Student: How does a nanobody grip a helical surface where greasy leucine, methionine and valine side chains lie among arginines and polar amides? The target is a type II toxin-antitoxin system RelE/ParE family toxin from Pseudomonadota.

Target sequence: MRLVWSAMARNDRLRIMTVVAQDNPAAAVALDEAFRDKARRAARNPRLYKPGRCIETHEIVVTPNYVMIYQVQEDEVEILRILHARQQWP

Starting nanobody: QVQLVESGGGLVQPGGRLRLSCAASGFPSSPGLMQWYRQSPGTERELVAAILEFRNMKDYGDSVKGRFTISRDNAKTTVYLEMNSLKPEDTATYYCSAYSGRKEYWGRGTQVTVSS

The predicted pose of the binder on its target:
């Protein structure tokens, strides 16, 4: 399936990278690559990860601290958000 | 105290161009991420463009990609938005934001109106 990143999810990636790179640039790159890799896996197998808290969504635990939220629509998987474990969702 | 001050908005005809500026001051260190958002009455605020100092990354909203360009002068902590081929749909209040210390800071906005 086609992988799409919402504008909010792309912004979440930038904000996370801002914070992590301040202390550890190599960790910021590795984390962002993990986001990318897990999203690509979801696009290849949209039901791979558990259903999310919201109807029609799925959640990917990337690390204990970061969760990605995605939807499956028509011919695409869309990454909606990347949240820190302490952030409220929905 | 932190301030973000936008300027450069105005009235322009369709197909025209404008350059917005956002001057950031009062941050303990330069914000690593600066962004432009816009909002029309009755709509939610929309991300227009972002520039990240780390690895010099840029991103754009889908509706402005190819027409708008974000840039930065780190020496002055100023971010620019070059807007070309303006359309009536680009009419909005444009807000500068900075993300620093896990907090998001906002300017007061500058109005852009695209009308014949």
């Amino acid at each position: 399936m086609r992988l799409v990143w919402s504008a909010m999810a792309r912004n979440d990636r930038l904000r996370i990278m801002t914070v992590v790179a301040q202390d550890n640039p190599a960790a910021a790159v590795a984390l962002d690559e993990a986001f990318r890799d897990k999203a690509r896996r979801a696009a290849r197998n949209p039901r791979l990860y558990k259903p999310g808290r919201c109807i029609e969504t799925h959640e990917i635990v990337v690390t204990p601290n970061y969760v990605m939220i995605y939807q499956v629509q028509e011919d695409e998987v869309e990454i909606l958000r990347i949240l820190h474990a302490r952030q409220q969702w929905p | 105290q932190v301030q973000l001050v936008e300027s450069g908005g105005g009235l322009v005809q369709p197909g025209g161009r404008l350059r917005l500026s956002c001057a950031a001051s009062g941050f303990p260190s330069s914000p690593g991420l600066m962004q432009w958002y816009r909002q029309s009455p009755g709509t939610e605020r929309e991300l227009v463009a972002a520039i990240l100092e780390f690895r010099n990354m840029k991103d754009y909203g889908d509706s402005v990609k190819g027409r708008f360009t974000i840039s930065r002068d780190n020496a002055k902590t100023t971010v620019y938005l070059e807007m070309n081929s303006l359309k009536p749909e680009d009419t909005a209040t444009y807000y500068c934001s900075a993300y620093s210390g896990r907090k998001e800071y906002w300017g007061r906005g500058t109005q852009v109106t695209v009308s014949s």

Tutor: It has to cover the nonpolar patches while giving buried polar groups partners. Every structure and binding effect here comes from computation, not experiment. Numbering runs sequentially along each chain, with no antibody scheme.

Student: Taking the start as the current lead, does L33->Y/Q35->S/L52->W bind better or worse?

Tutor: Far worse, by prediction. In the lead, binder L33 and L52 rest against target L14 and T18, and binder Q35 hydrogen-bonds to target N11. The variant has no reliable pose; the larger rings may crowd the helix, while serine may fall short of N11.

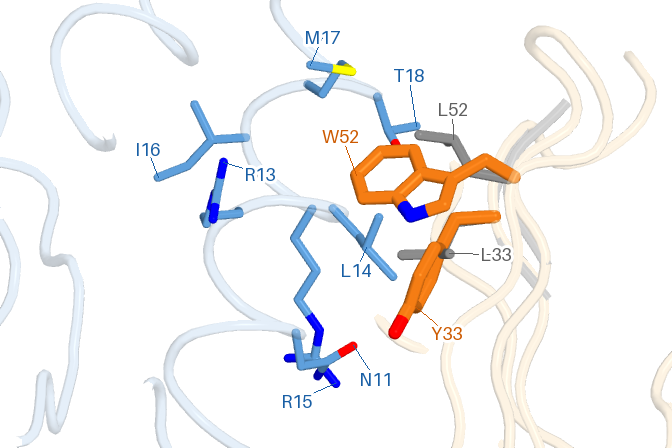
L52->W and L33->Y overlaid on the lead's pose near target L14, M17 and T18, with old side chains gray, new ones orange and target residues blue. Dashes in these pictures mark polar contacts in a single prediction; a bond that most other predictions lack is treated as absent in the text.

Student: Is Y99->F/S100->N worth pursuing?

Tutor: Yes, predicted binding is far better, and it becomes the current lead. In CDR3, F99 keeps tyrosine's contacts with target R15, T18 and V19, while N100 gains a backbone hydrogen bond to target Q22. Shedding the hydroxyl may suit that patch, but either replacement could be responsible. The gain comes despite losses, including binder Y37's hydrogen bond to R15.

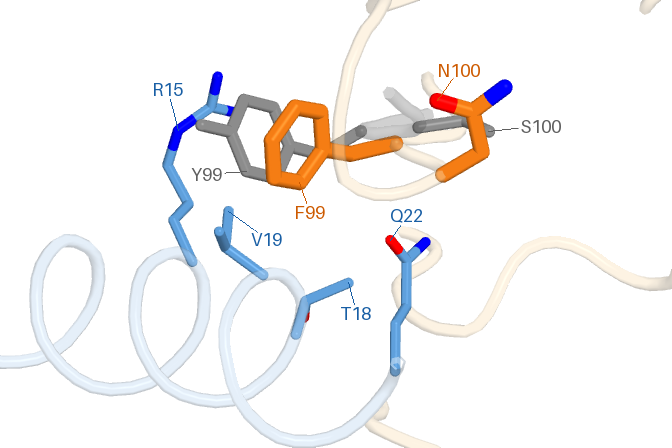
Y99->F and S100->N beside target R15, T18, V19 and Q22.

Student: Does L33->T/R55->K/F99->T improve on that lead?

Tutor: No, predicted binding declines sharply, and the pose is uncertain. Binder L33 and F99 normally flank target R15, and binder R55 lies against target V29. Small, polar threonines probably cover less of the helix.

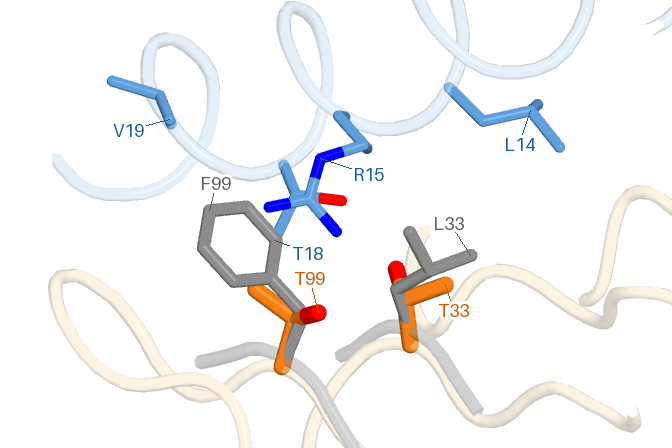
L33->T and F99->T overlaid on the lead's pose near target L14, R15 and V19.

Student: How does L33->Y/L52->R compare?

Tutor: It probably underperforms the lead by a wide margin, with no dependable placement. Both binder leucines touch target L14, and L52 also meets M17. Arginine would bring charge into that greasy patch, and tyrosine extra bulk.

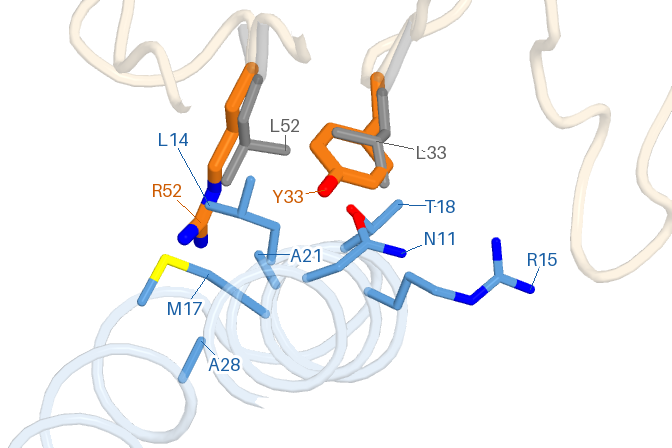
L33->Y and L52->R overlaid on the lead's pose near target L14, R15 and M17.

Student: Should I order L33->T/F54->Y/R55->E?

Tutor: No, predicted binding drops steeply and no clear pose emerges. Binder F54, in CDR2, covers target M17, A21, P25 and V29. A hydroxyl there and an acid beside V29 may suit this nonpolar stretch poorly, though L33 is also lost.

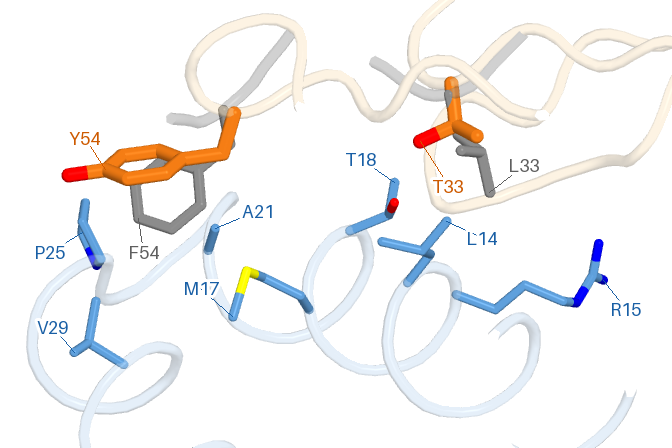
F54->Y and L33->T overlaid on the lead's pose near target L14, M17, P25 and V29.

Student: Is D59->S/N100->H worth following up?

Tutor: No, it is expected to bind far worse. Binder D59 forms a salt bridge with target R10, which neutral serine cannot reproduce. With the pose unresolved, the fate of binder 100's bond to target Q22 is unknown.

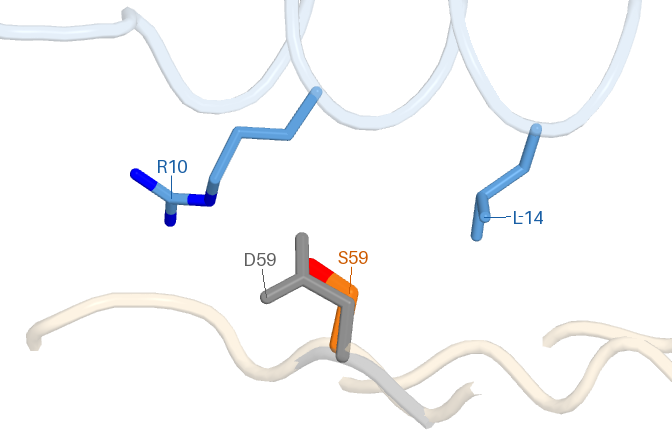
D59->S beside target R10 and L14.

Student: Does binding improve with G101->K/E104->G?

Tutor: No, the prediction falls a long way. Binder K101 takes over the backbone bond to target Q22, and N100 still hydrogen-bonds to that residue. But G104 gives up the salt bridge to target R15, a plausible cost that added contacts elsewhere do not repay.

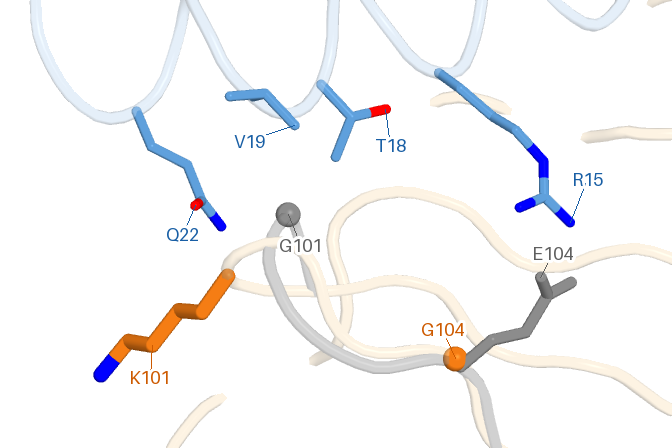
G101->K and E104->G beside target R15, V19 and Q22.

Student: What do you make of L52->G/F54->L/N100->Q?

Tutor: It likely falls far short of the lead, and its placement is unreliable. Glycine removes the side chain covering target L14 and M17, perhaps leaving a hollow just as neighbouring binder 54 shrinks. Glutamine's contribution cannot be separated out.

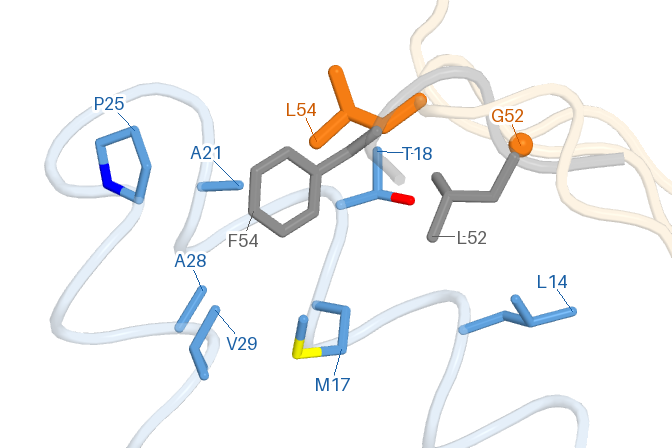
F54->L and L52->G beside target L14, M17 and V29.

Student: Would L33->V/F99->L/G101->S bind better or worse?

Tutor: Much worse in the model, without a trustworthy pose. Binder 33 and 99 stay hydrophobic, but shrinking both may loosen the fit around target R15. Serine also restricts a flexible glycine position near target Q22.

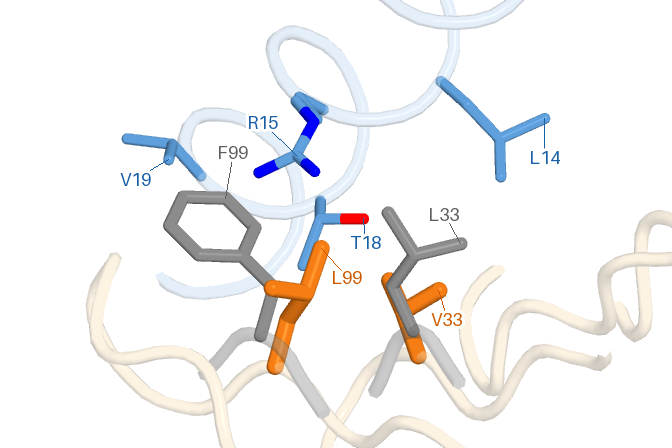
F99->L and L33->V beside target L14, R15, T18 and V19.

Student: Is L52->A/F54->L/D59->K a useful direction?

Tutor: No, computed binding is far weaker and the pose is unsettled. Lysine puts a positive charge where binder D59 pairs with target R10, and the smaller CDR2 side chains probably cover target M17 less well.

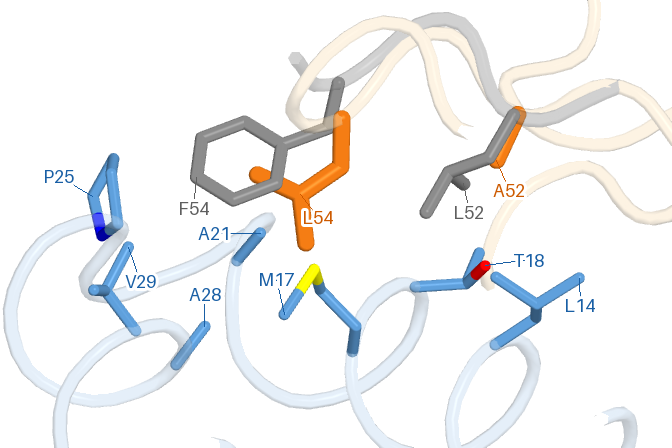
F54->L and L52->A overlaid on the lead's pose near target L14, M17 and V29.

Student: Is F99->H/G101->Y an improvement?

Tutor: No, a large decline is predicted, with no credible docking. Histidine offers a more polar ring to target T18 and V19, while tyrosine adds bulk where binder G101 only grazes the helix. Either could disturb CDR3.

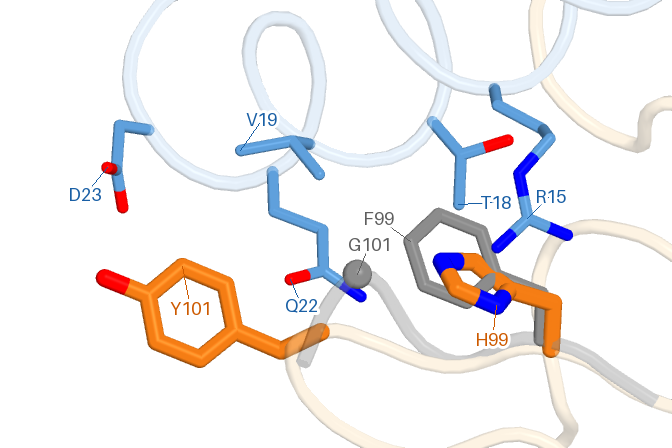
F99->H and G101->Y beside target T18, V19 and Q22.

Student: Assess D59->P/F99->N against the lead.

Tutor: It probably does far worse, and the model cannot place it firmly. Proline removes the acid facing target R10 and constrains the backbone. Asparagine replaces the ring lying across target R15, T18 and V19 with a small amide.

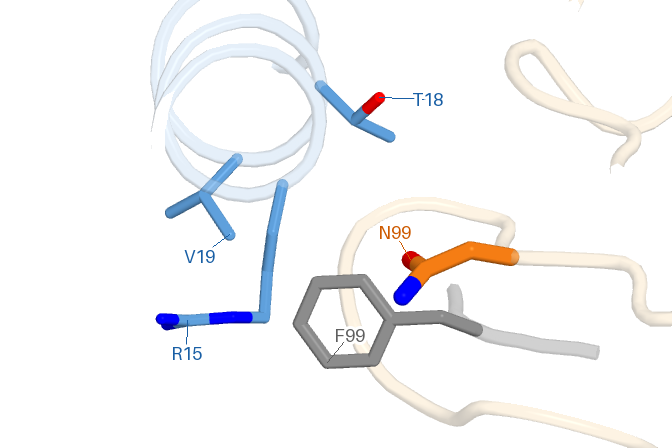
F99->N beside target R15, T18 and V19.

Student: Is Q35->F/L52->R one to order?

Tutor: No, expected binding drops heavily, and the pose is doubtful. Phenylalanine cannot supply binder Q35's hydrogen bond to target N11, and arginine again puts charge against target L14 and M17.

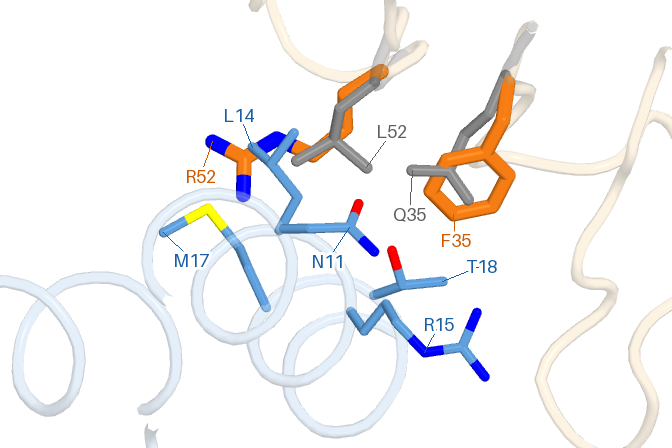
L52->R and Q35->F overlaid on the lead's pose near target N11, L14 and M17.

Student: Does Q35->S/N100->H deserve pursuing?

Tutor: No, it is modelled as binding far worse. Neither new residue holds a steady contact, so their hydrogen bonds to target N11 and Q22 disappear. Binder L47 also leaves N11, suggesting this part of the interface loosens.

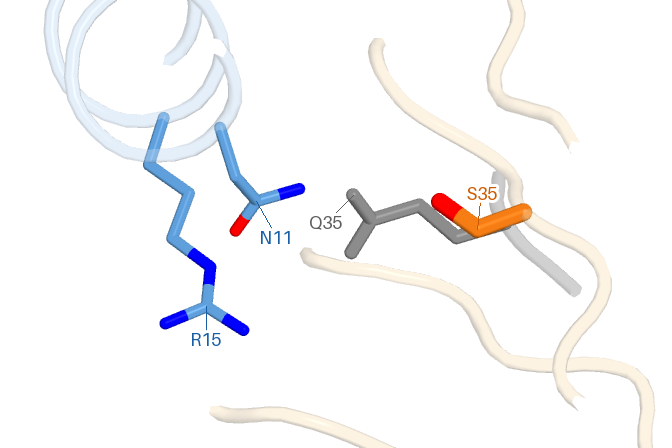
Q35->S beside target N11 and R15.

Student: Does F54->L/M57->R/E104->D improve binding?

Tutor: Yes, predicted binding improves, making this the current lead. Binder R57 keeps methionine's contacts with target L14 and M17 and adds a salt bridge to target D32, despite the like charge of target R13 nearby. L54 retains M17 and V29 but releases A21 and P25. D104 still pairs with target R15, and the backbone bond to Q22 passes from binder N100 to G101. The new bridge is a plausible cause, though no variant isolates it.

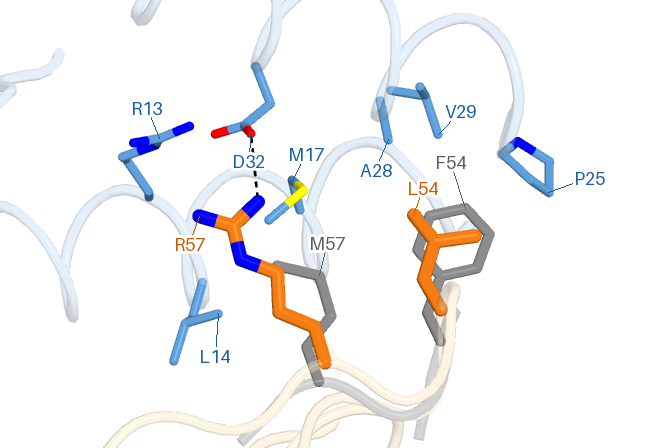
F54->L and M57->R beside target R13, M17, V29 and D32.

Student: How does F99->H/G101->D fare against this lead?

Tutor: It probably underperforms badly, with no settled pose. Histidine again makes the cover over target V19 more polar, and aspartate adds charge where binder G101's backbone bonds to target Q22.

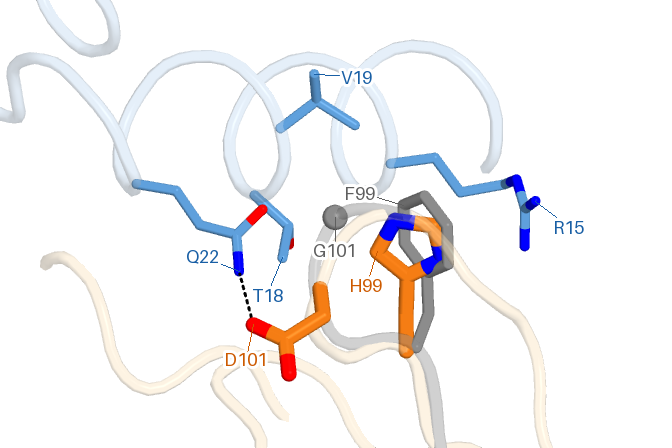
F99->H and G101->D beside target R15, V19 and Q22.

Student: Is G32->Q/G101->N better or worse?

Tutor: Worse, according to the prediction. Binder Q32, in CDR1, only brushes target T18, as glycine does. N101 loses the backbone bond to target Q22, so the added amides seem to bring little in return.

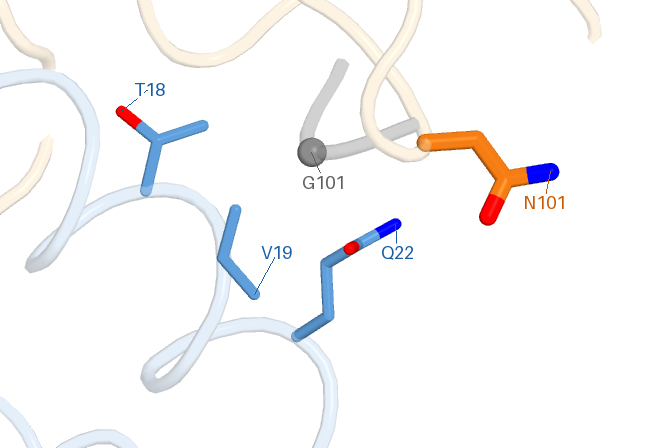
G101->N beside target T18, V19 and Q22.

Student: Is F99->L/G101->L worth taking further?

Tutor: No, it is predicted to bind worse. Binder L101 preserves the backbone bond to target Q22, so that bond does not require glycine. However, L99 no longer reaches target V19, and binder R57 slips off target M17. Those losses may outweigh binder R102's new contact with V19.

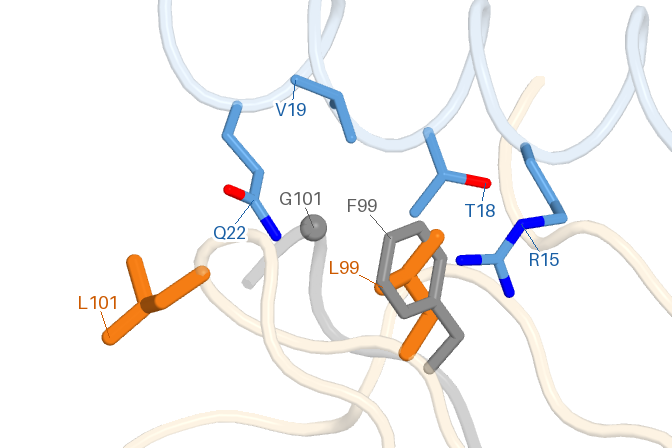
F99->L and G101->L beside target R15, T18, V19 and Q22.

Student: Does G101->E/D104->S bring an improvement?

Tutor: No, computed binding declines greatly. Binder S104 trades the salt bridge to target R15 for a hydrogen bond, E101 loses the backbone bond to target Q22, and binder D59 sits less closely against target R10. Both variants lacking the acid at 104 fare poorly, though both also alter 101.

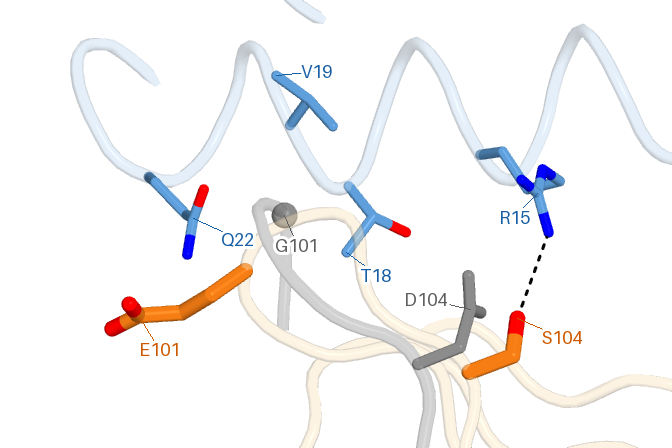
G101->E and D104->S beside target R15 and Q22.

Student: Which design is best overall?

Tutor: The one carrying F54->L/M57->R/Y99->F/S100->N/E104->D. Its modelled interface is confident, and its predicted binding is far better than the start's.

Final sequence: QVQLVESGGGLVQPGGRLRLSCAASGFPSSPGLMQWYRQSPGTERELVAAILELRNRKDYGDSVKGRFTISRDNAKTTVYLEMNSLKPEDTATYYCSAFNGRKDYWGRGTQVTVSS

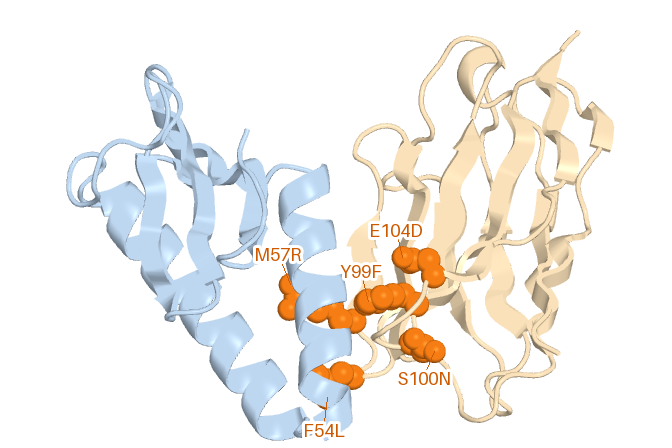
The final complex, with the target pale blue, the binder pale orange and side chains differing from the start as orange spheres.

Student: What does this target want from a binder?

Tutor: The predictions favor a hydrophobic centre with matched charges around it. Leucines at binder 33, 52 and 54 cover target L14, M17, T18 and V29 between them, and phenylalanine at 99 spans R15, T18 and V19. Binder D59 and D62 pair with target R10, an acid at 104 with R15, and arginine at 57 with D32. Binder Q35 hydrogen-bonds to target N11, and the CDR3 backbone to Q22, with glycine the safest choice at 101.

They argue against resizing binder 33 or 52, putting charged or polar groups at 52 or 99, replacing Q35, and removing the acids facing the target's arginines. Because every variant combines replacements, these preferences for single positions remain inferences.